# A nanobody against the UPF0102 protein NOR51B_33

The starting design was a 112-residue nanobody that rested its CDR2, its CDR3 and part of its framework against a largely helical surface of NOR51B_33, a UPF0102 protein from Cellvibrionales.

Target sequence: MRSEGNQWEIKAASFLRGHGLTIIVQNFTCPFGEIDLIGDDQGVIVFVEVRKRKRSRFGNAASSVGRAKQKKIIRSAAFYLQQHGAMADTHCRFDVIAYDVGADDPDTPKWLRSAFSANAMAHGYQTQ

Starting nanobody: EVQLVESGGGLVQAGGSLRLSCVASGITGGLDVAAWYRQPPGNERDWVATIIEGITNYADSVKGRFTVSRDNAKNTLYLQMNSLEPEDTATYYCWDLLRRIWGQGTLVTVSS

Every structure and every effect on binding came from computation, with nothing measured. Numbering runs sequentially along each chain and follows no antibody scheme.

In CDR2, Ile52 lay against the target's Phe32, Ala78 and Phe79, and Ile55 also met Phe32. Glu53 formed a salt bridge with target Arg75, Asn57 hydrogen-bonded to target Gln82, and Thr50 touched both Gln82 and Met87. From CDR3, Leu97 reached target Ala78 and Met87, while Leu98 met target Ile74. The binder's Tyr37, Trp95 and Trp102 gathered around target Ala88.

Each variant was compared with its parent, the best design up to that point.

## p.Thr50Lys + p.Asn57Leu

The CDR2 pair p.Thr50Lys + p.Asn57Leu gave a poorer predicted binder. Lysine brought a long, charged chain to where threonine had met target Gln82 and Met87, and leucine could not supply asparagine's hydrogen bond. Either might have mattered, but the variant could not be placed reliably.

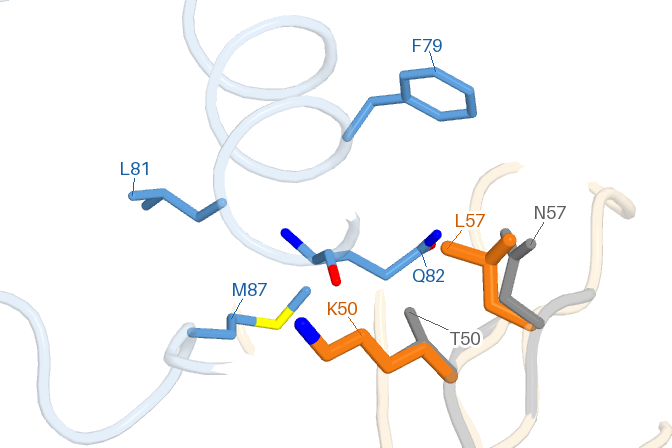
p.Thr50Lys + p.Asn57Leu laid onto the parent's pose near Gln82 and Met87, with old side chains gray, new ones orange and target residues blue. Dashes in these pictures mark polar contacts in a single prediction; the discussion ignores those that don't recur across predictions.

## p.Asp32Glu + p.Leu97Val

Together, p.Asp32Glu + p.Leu97Val were predicted to be harmless, and the parent stayed. Asp32 in CDR1 had only grazed target Arg75, while Leu97 had rested on target Ala78 and Met87. Both mutations preserved chemical character, which may explain the tolerance, although the new contacts were uncertain.

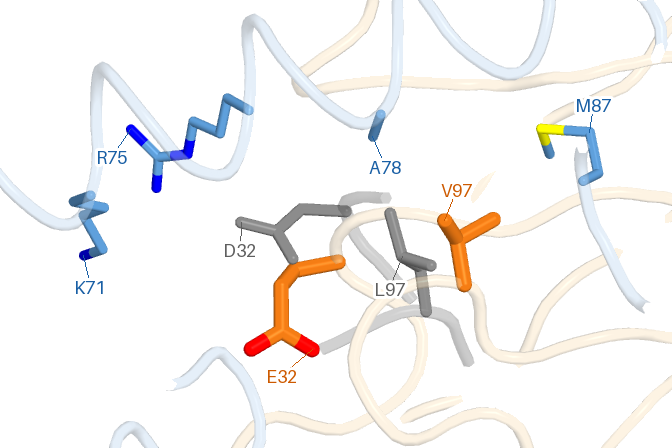
p.Asp32Glu + p.Leu97Val with target Arg75, Ala78 and Met87.

## p.Ile52Pro + p.Leu97Glu

With p.Ile52Pro + p.Leu97Glu, the nanobody became a poorer predicted binder. Both original side chains had covered the hydrophobic surface around target Ala78. No dependable pose emerged, but proline may have distorted CDR2, and glutamate's charge would be costly to bury.

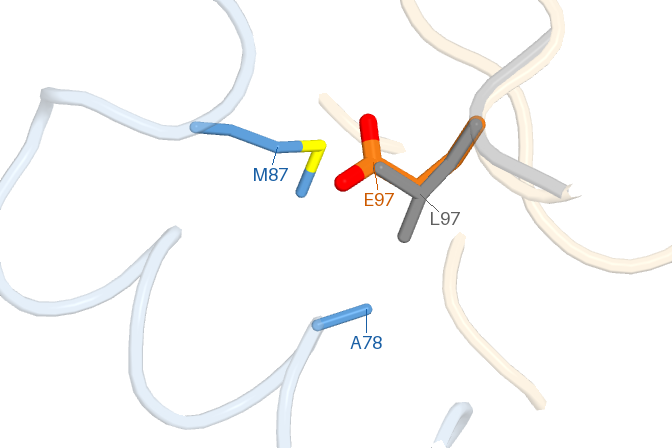
p.Leu97Glu laid onto the parent's pose beside target Ala78 and Met87.

## p.Thr50His + p.Asn57Thr

The combination p.Thr50His + p.Asn57Thr was predicted to be harmful. It replaced two partners of target Gln82 and left the binding geometry unresolved. Histidine's ring might have crowded that spot, or the shorter threonine might have missed the hydrogen bond.

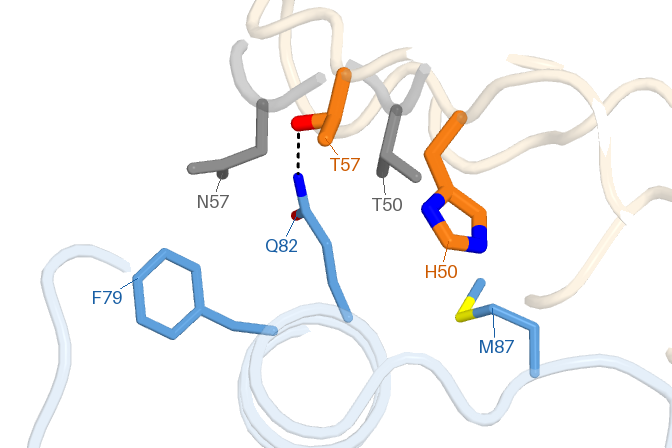
p.Thr50His + p.Asn57Thr near target Phe79, Gln82 and Met87.

## p.Thr50Asn + p.Leu97Val

A poorer predicted binder came from p.Thr50Asn + p.Leu97Val. Both parent residues had touched target Met87, and their replacements could not be located with confidence. Because Val97 had been tolerated in another pairing, suspicion fell on losing Thr50, whose compact, branched shape may have suited the site.

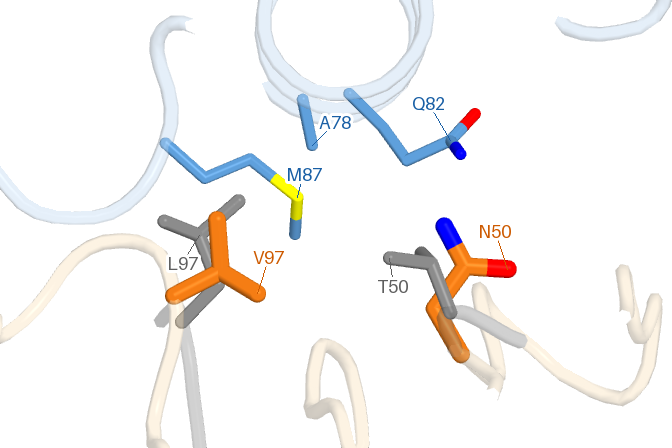
p.Thr50Asn + p.Leu97Val with target Ala78, Gln82 and Met87.

## p.Thr50Trp + p.Ile52Trp

Introducing p.Thr50Trp + p.Ile52Trp was predicted to be harmful. Threonine and isoleucine had already been in contact with the target, spanning the surface from its Phe32 to its Met87. Two bulky indole rings plausibly overfilled that space, though there was no trustworthy pose to confirm it.

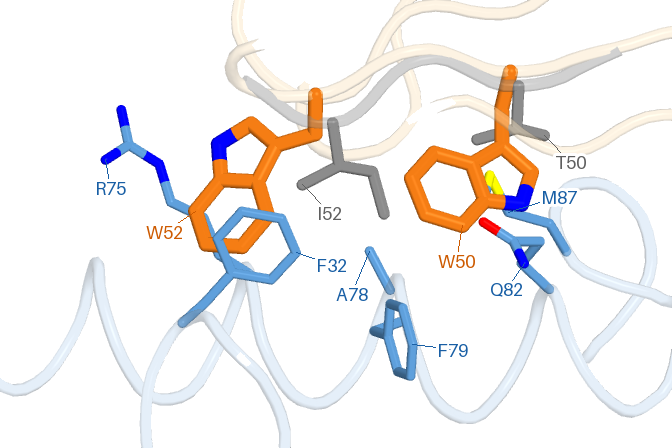
p.Thr50Trp + p.Ile52Trp laid onto the parent's pose by target Phe32, Phe79, Gln82 and Met87.

## p.Glu53Asp + p.Ile55Met

The CDR2 variant p.Glu53Asp + p.Ile55Met was a better predicted binder and became the parent. The shorter aspartate kept the salt bridge to target Arg75, which binder Ile52 now touched as well. Methionine retained target Phe32 and also reached Phe79. Its flexible, sulfur-containing chain suits aromatic neighbours, so a closer fit was a reasonable explanation, though the credit belonged to the pair.

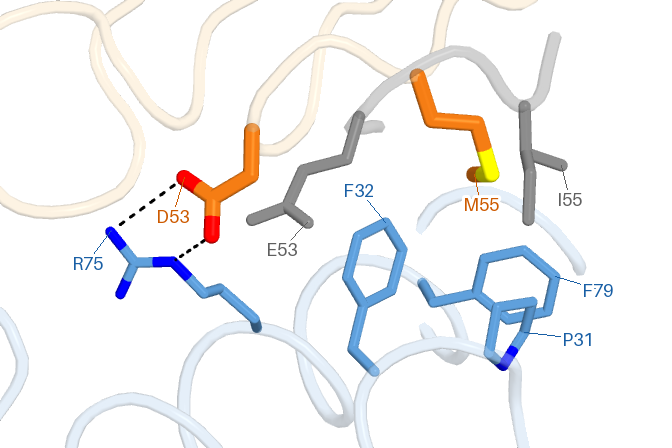
p.Glu53Asp + p.Ile55Met with target Pro31, Phe32, Arg75 and Phe79.

## p.Asn57Ser + p.Arg99Val

Next, p.Asn57Ser + p.Arg99Val was predicted to be helpful, and both mutations were carried forward. In this parent Asn57 no longer held a steady contact, whereas serine brushed target Gln82. In CDR3, Arg99 had skimmed target Asn119 and Ala122, and valine skimmed Ala118 instead. The nanobody also shifted on the target, and such faint contacts did not by themselves explain the gain.

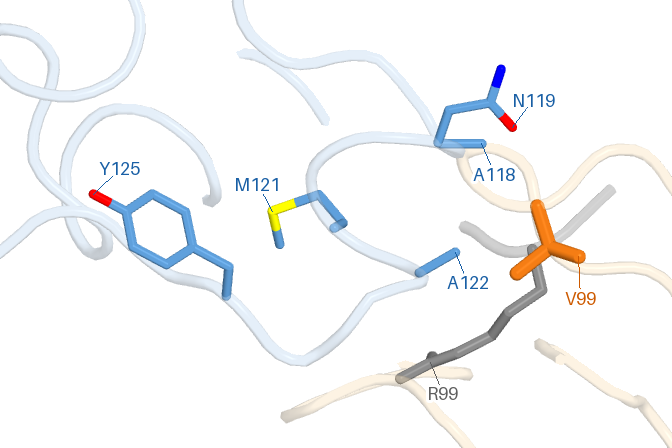
p.Arg99Val near target Ala118, Asn119 and Ala122.

## p.Ile52Tyr + p.Leu98Arg

The variant p.Ile52Tyr + p.Leu98Arg was a far poorer predicted binder. Ile52 had nestled against target Phe32, Arg75 and Ala78, and Leu98 against target Ile74 and Ala118. A large ring at the first site and a charge at the second may have spoiled this packing, but the resulting arrangement was uncertain.

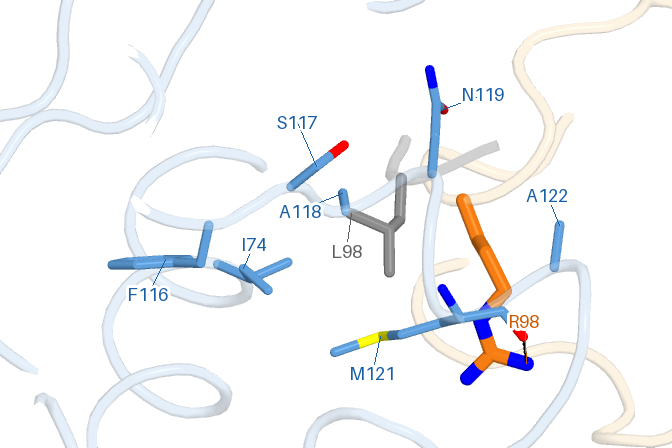
p.Leu98Arg with target Ile74, Ala118 and Asn119.

## p.Gly26Phe + p.Ser57Asp

Predicted binding was about the same after p.Gly26Phe + p.Ser57Asp, so neither was kept. In CDR1, position 26 traded a glancing contact with target Gly124 for one with Ala122. Asp57 gained a hydrogen bond to target Gln82, perhaps worth little more than the bonds to water it replaced.

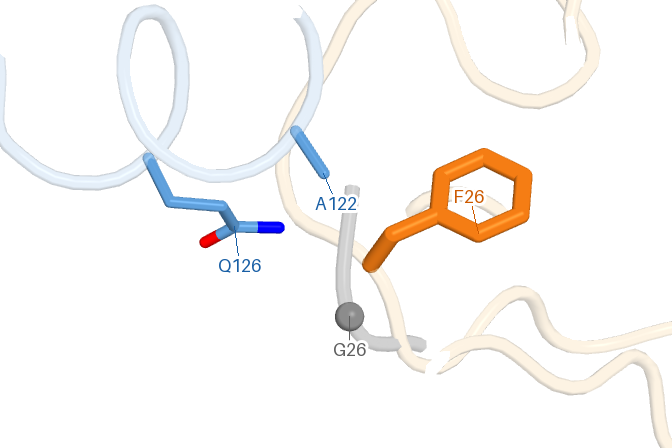
p.Gly26Phe near target Ala122 and Gln126.

## p.Ile27Leu + p.Val99Phe

The pair p.Ile27Leu + p.Val99Phe was predicted to be harmless but no help, leaving the parent in place. Neither residue at CDR1 position 27 engaged the target steadily. Phe99 settled against target Ala118, which valine had only brushed, suggesting that extra contact there counted for little.

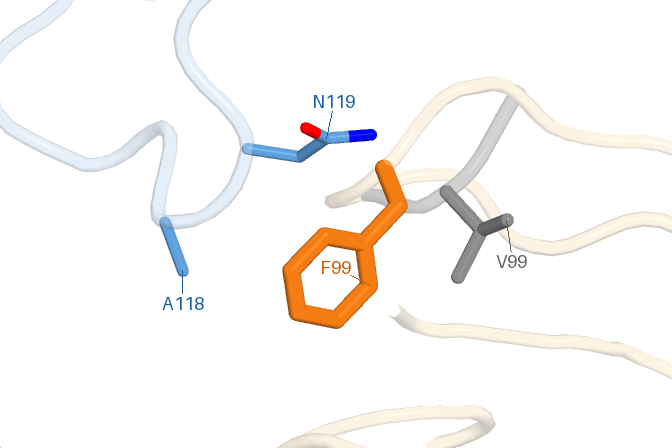
p.Val99Phe beside target Ala118 and Asn119.

## p.Val33Ile + p.Leu97Phe

With p.Val33Ile + p.Leu97Phe, the design became a far better predicted binder and the new parent. In CDR1, Ile33 kept valine's contacts with target Ile74, Arg75 and Ala78. In CDR3, Leu97 had been touching target Ile74 and Ala78, and phenylalanine extended that reach to Leu81 and Met87. Elsewhere, binder Ile27 picked up target Ala122, while binder Leu98 let go of Ile74. The larger side chains probably filled the hydrophobic surface more completely, although neither was tested alone.

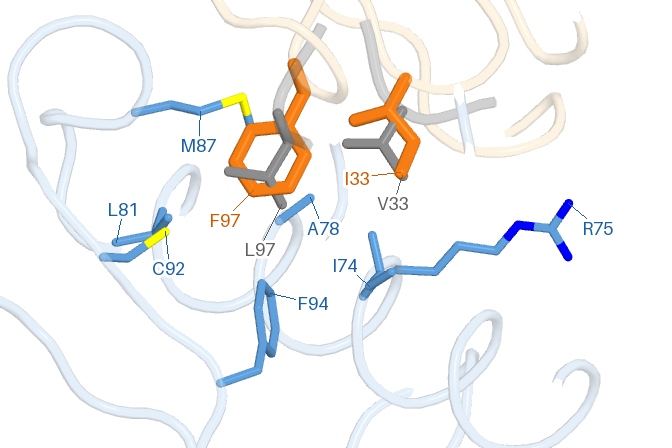
p.Val33Ile + p.Leu97Phe with target Ile74, Arg75, Ala78, Leu81 and Met87.

## p.Ile27Val + p.Ser57Thr

Making p.Ile27Val + p.Ser57Thr left predicted binding essentially unchanged, and the parent was retained. Valine still rested on target Ala122, and threonine grazed target Gln82 as serine had. This tolerance hinted that His50 had been the larger problem in the earlier variant carrying Thr57.

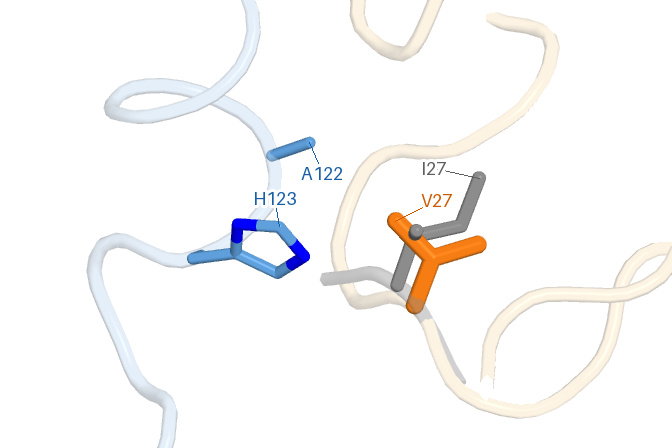
p.Ile27Val beside target Ala122 and His123.

## p.Ile52Lys + p.Leu98Thr

The mutations p.Ile52Lys + p.Leu98Thr were predicted to be very harmful. Ile52 had sat among target Phe32, Arg75, Ala78 and Phe79, where lysine would face nonpolar groups and a like charge. Threonine offered less hydrophobic surface than Leu98 had given target Ala118 and Ala122. Without a reliable pose, both explanations remained inferences.

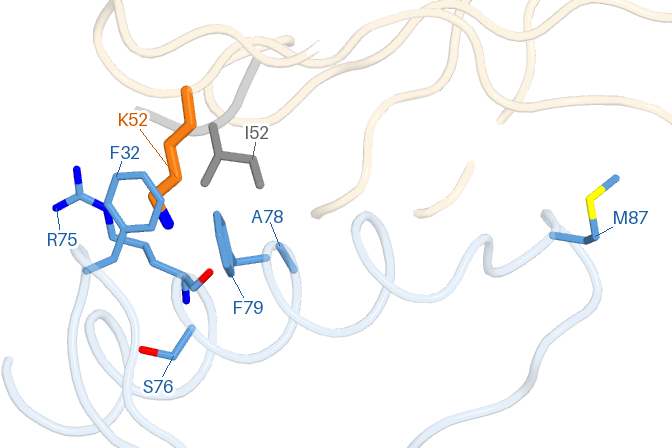
p.Ile52Lys among target Phe32, Arg75, Ala78 and Phe79.

## p.Ile52Phe + p.Asp53Glu

Combining p.Ile52Phe + p.Asp53Glu produced a far poorer predicted binder. Phenylalanine kept isoleucine's partners, and glutamate kept the salt bridge to target Arg75 while losing touch with Phe32. Elsewhere, binder Asp32 lost its own salt bridge to Arg75, and binder Arg100 lost a hydrogen bond to the backbone of target Met87. Added bulk in CDR2 may thus have disturbed polar contacts made by the other loops.

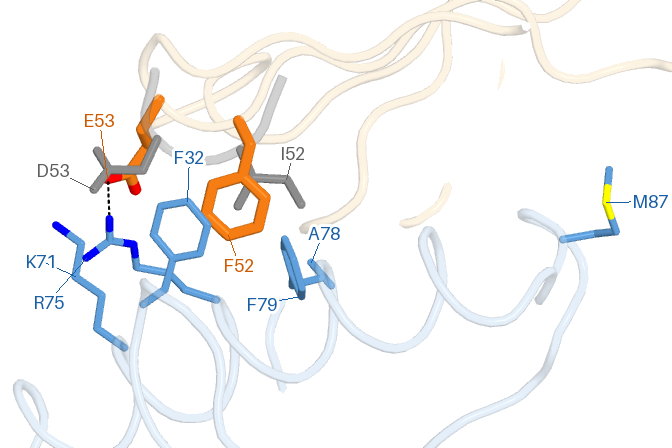
p.Ile52Phe + p.Asp53Glu with target Phe32, Arg75, Ala78 and Phe79.

## p.Ile33Ser + p.Phe97Leu

The pair p.Ile33Ser + p.Phe97Leu was predicted to be strongly harmful. Serine gave up target Ile74 and Arg75 and scarcely reached Ala78. Leucine merely skimmed target Ala78, Leu81 and Gln82, losing the ring's contacts with Ile74 and Met87. The nanobody shifted: its Ile27 moved from target Ala122 to Asn119, its Leu98 gained Ala77 and Ala78, and its framework Tyr37 and Trp47 stopped packing against Ala88 and Gln82, respectively. Shrinking both side chains apparently unseated the centre of the interface.

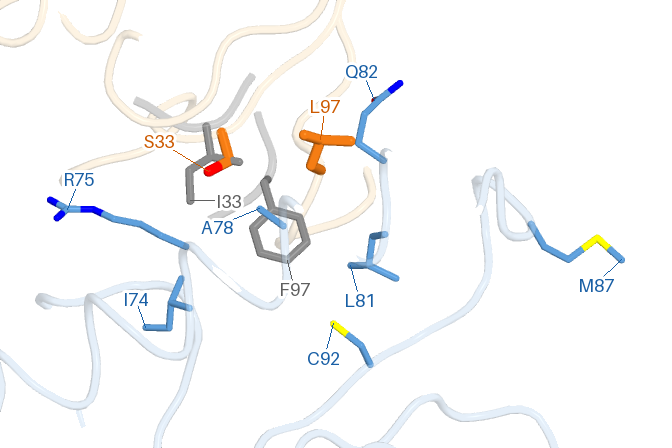
p.Ile33Ser + p.Phe97Leu with target Ile74, Ala78, Leu81 and Met87.

## p.Ile27Glu + p.Ile52Gly

After p.Ile27Glu + p.Ile52Gly, the nanobody was a far poorer predicted binder. Glutamate put a charge where Ile27 had met target Ala122, and glycine removed the side chain that had lain against target Phe32, Arg75, Ala78 and Phe79. A cavity and a looser CDR2 were plausible costs, though the complex could not be modelled convincingly.

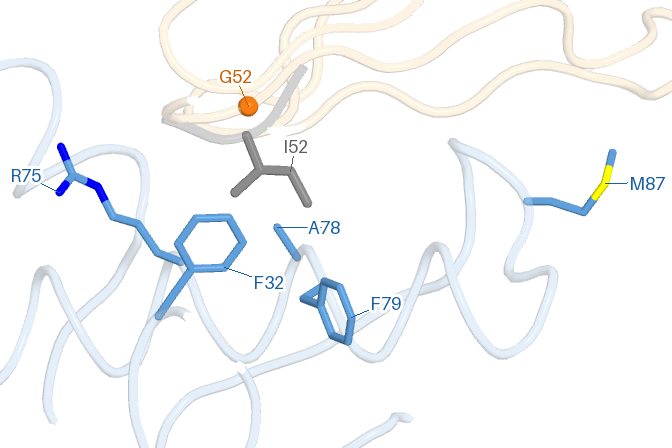
p.Ile52Gly with target Phe32, Arg75, Ala78 and Phe79.

## The resulting design and what the target favored

The best design carried p.Val33Ile + p.Glu53Asp + p.Ile55Met + p.Asn57Ser + p.Leu97Phe + p.Arg99Val. It was a far better predicted binder than the start, with a confidently modelled interface.

Final nanobody: EVQLVESGGGLVQAGGSLRLSCVASGITGGLDIAAWYRQPPGNERDWVATIIDGMTSYADSVKGRFTVSRDNAKNTLYLQMNSLEPEDTATYYCWDFLVRIWGQGTLVTVSS

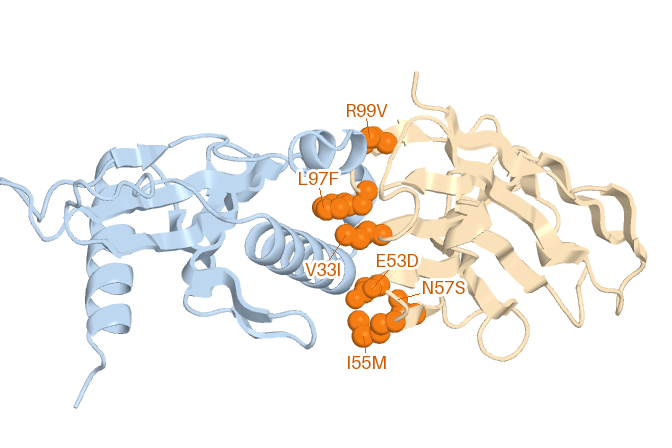
The whole final complex, with the target pale blue, the binder pale orange and side chains that differ from the start as orange spheres.

The predictions favored well-fitted hydrophobic cover for the target helix bearing Ile74, Ala78, Phe79 and Leu81. The binder supplied it with branched Ile33 and aromatic Phe97, along with Ile52 and flexible Met55, which also reached the target's loop residue Phe32. Around this core, the binder's acidic Asp32 and Asp53 paired with target Arg75, its small Thr50 hydrogen-bonded to Gln82, and its Tyr37, Trp95 and Trp102 surrounded Ala88. Binder Leu98 covered target Ala118 and Ala122, while binder Arg100 bonded to the backbone of Met87 and Thr90.

Binder positions 26, 57 and 99 had room for variation, and position 27 accepted other aliphatic residues. By contrast, every variant that replaced Thr50, Ile52 or Leu98 was a poorer predicted binder, although each carried two mutations and Leu98 changed only alongside Ile52. On that evidence, the predictions favored keeping those residues, preserving hydrophobic bulk at 33 and 97, and avoiding charges in the hydrophobic core or large rings at 50 and 52.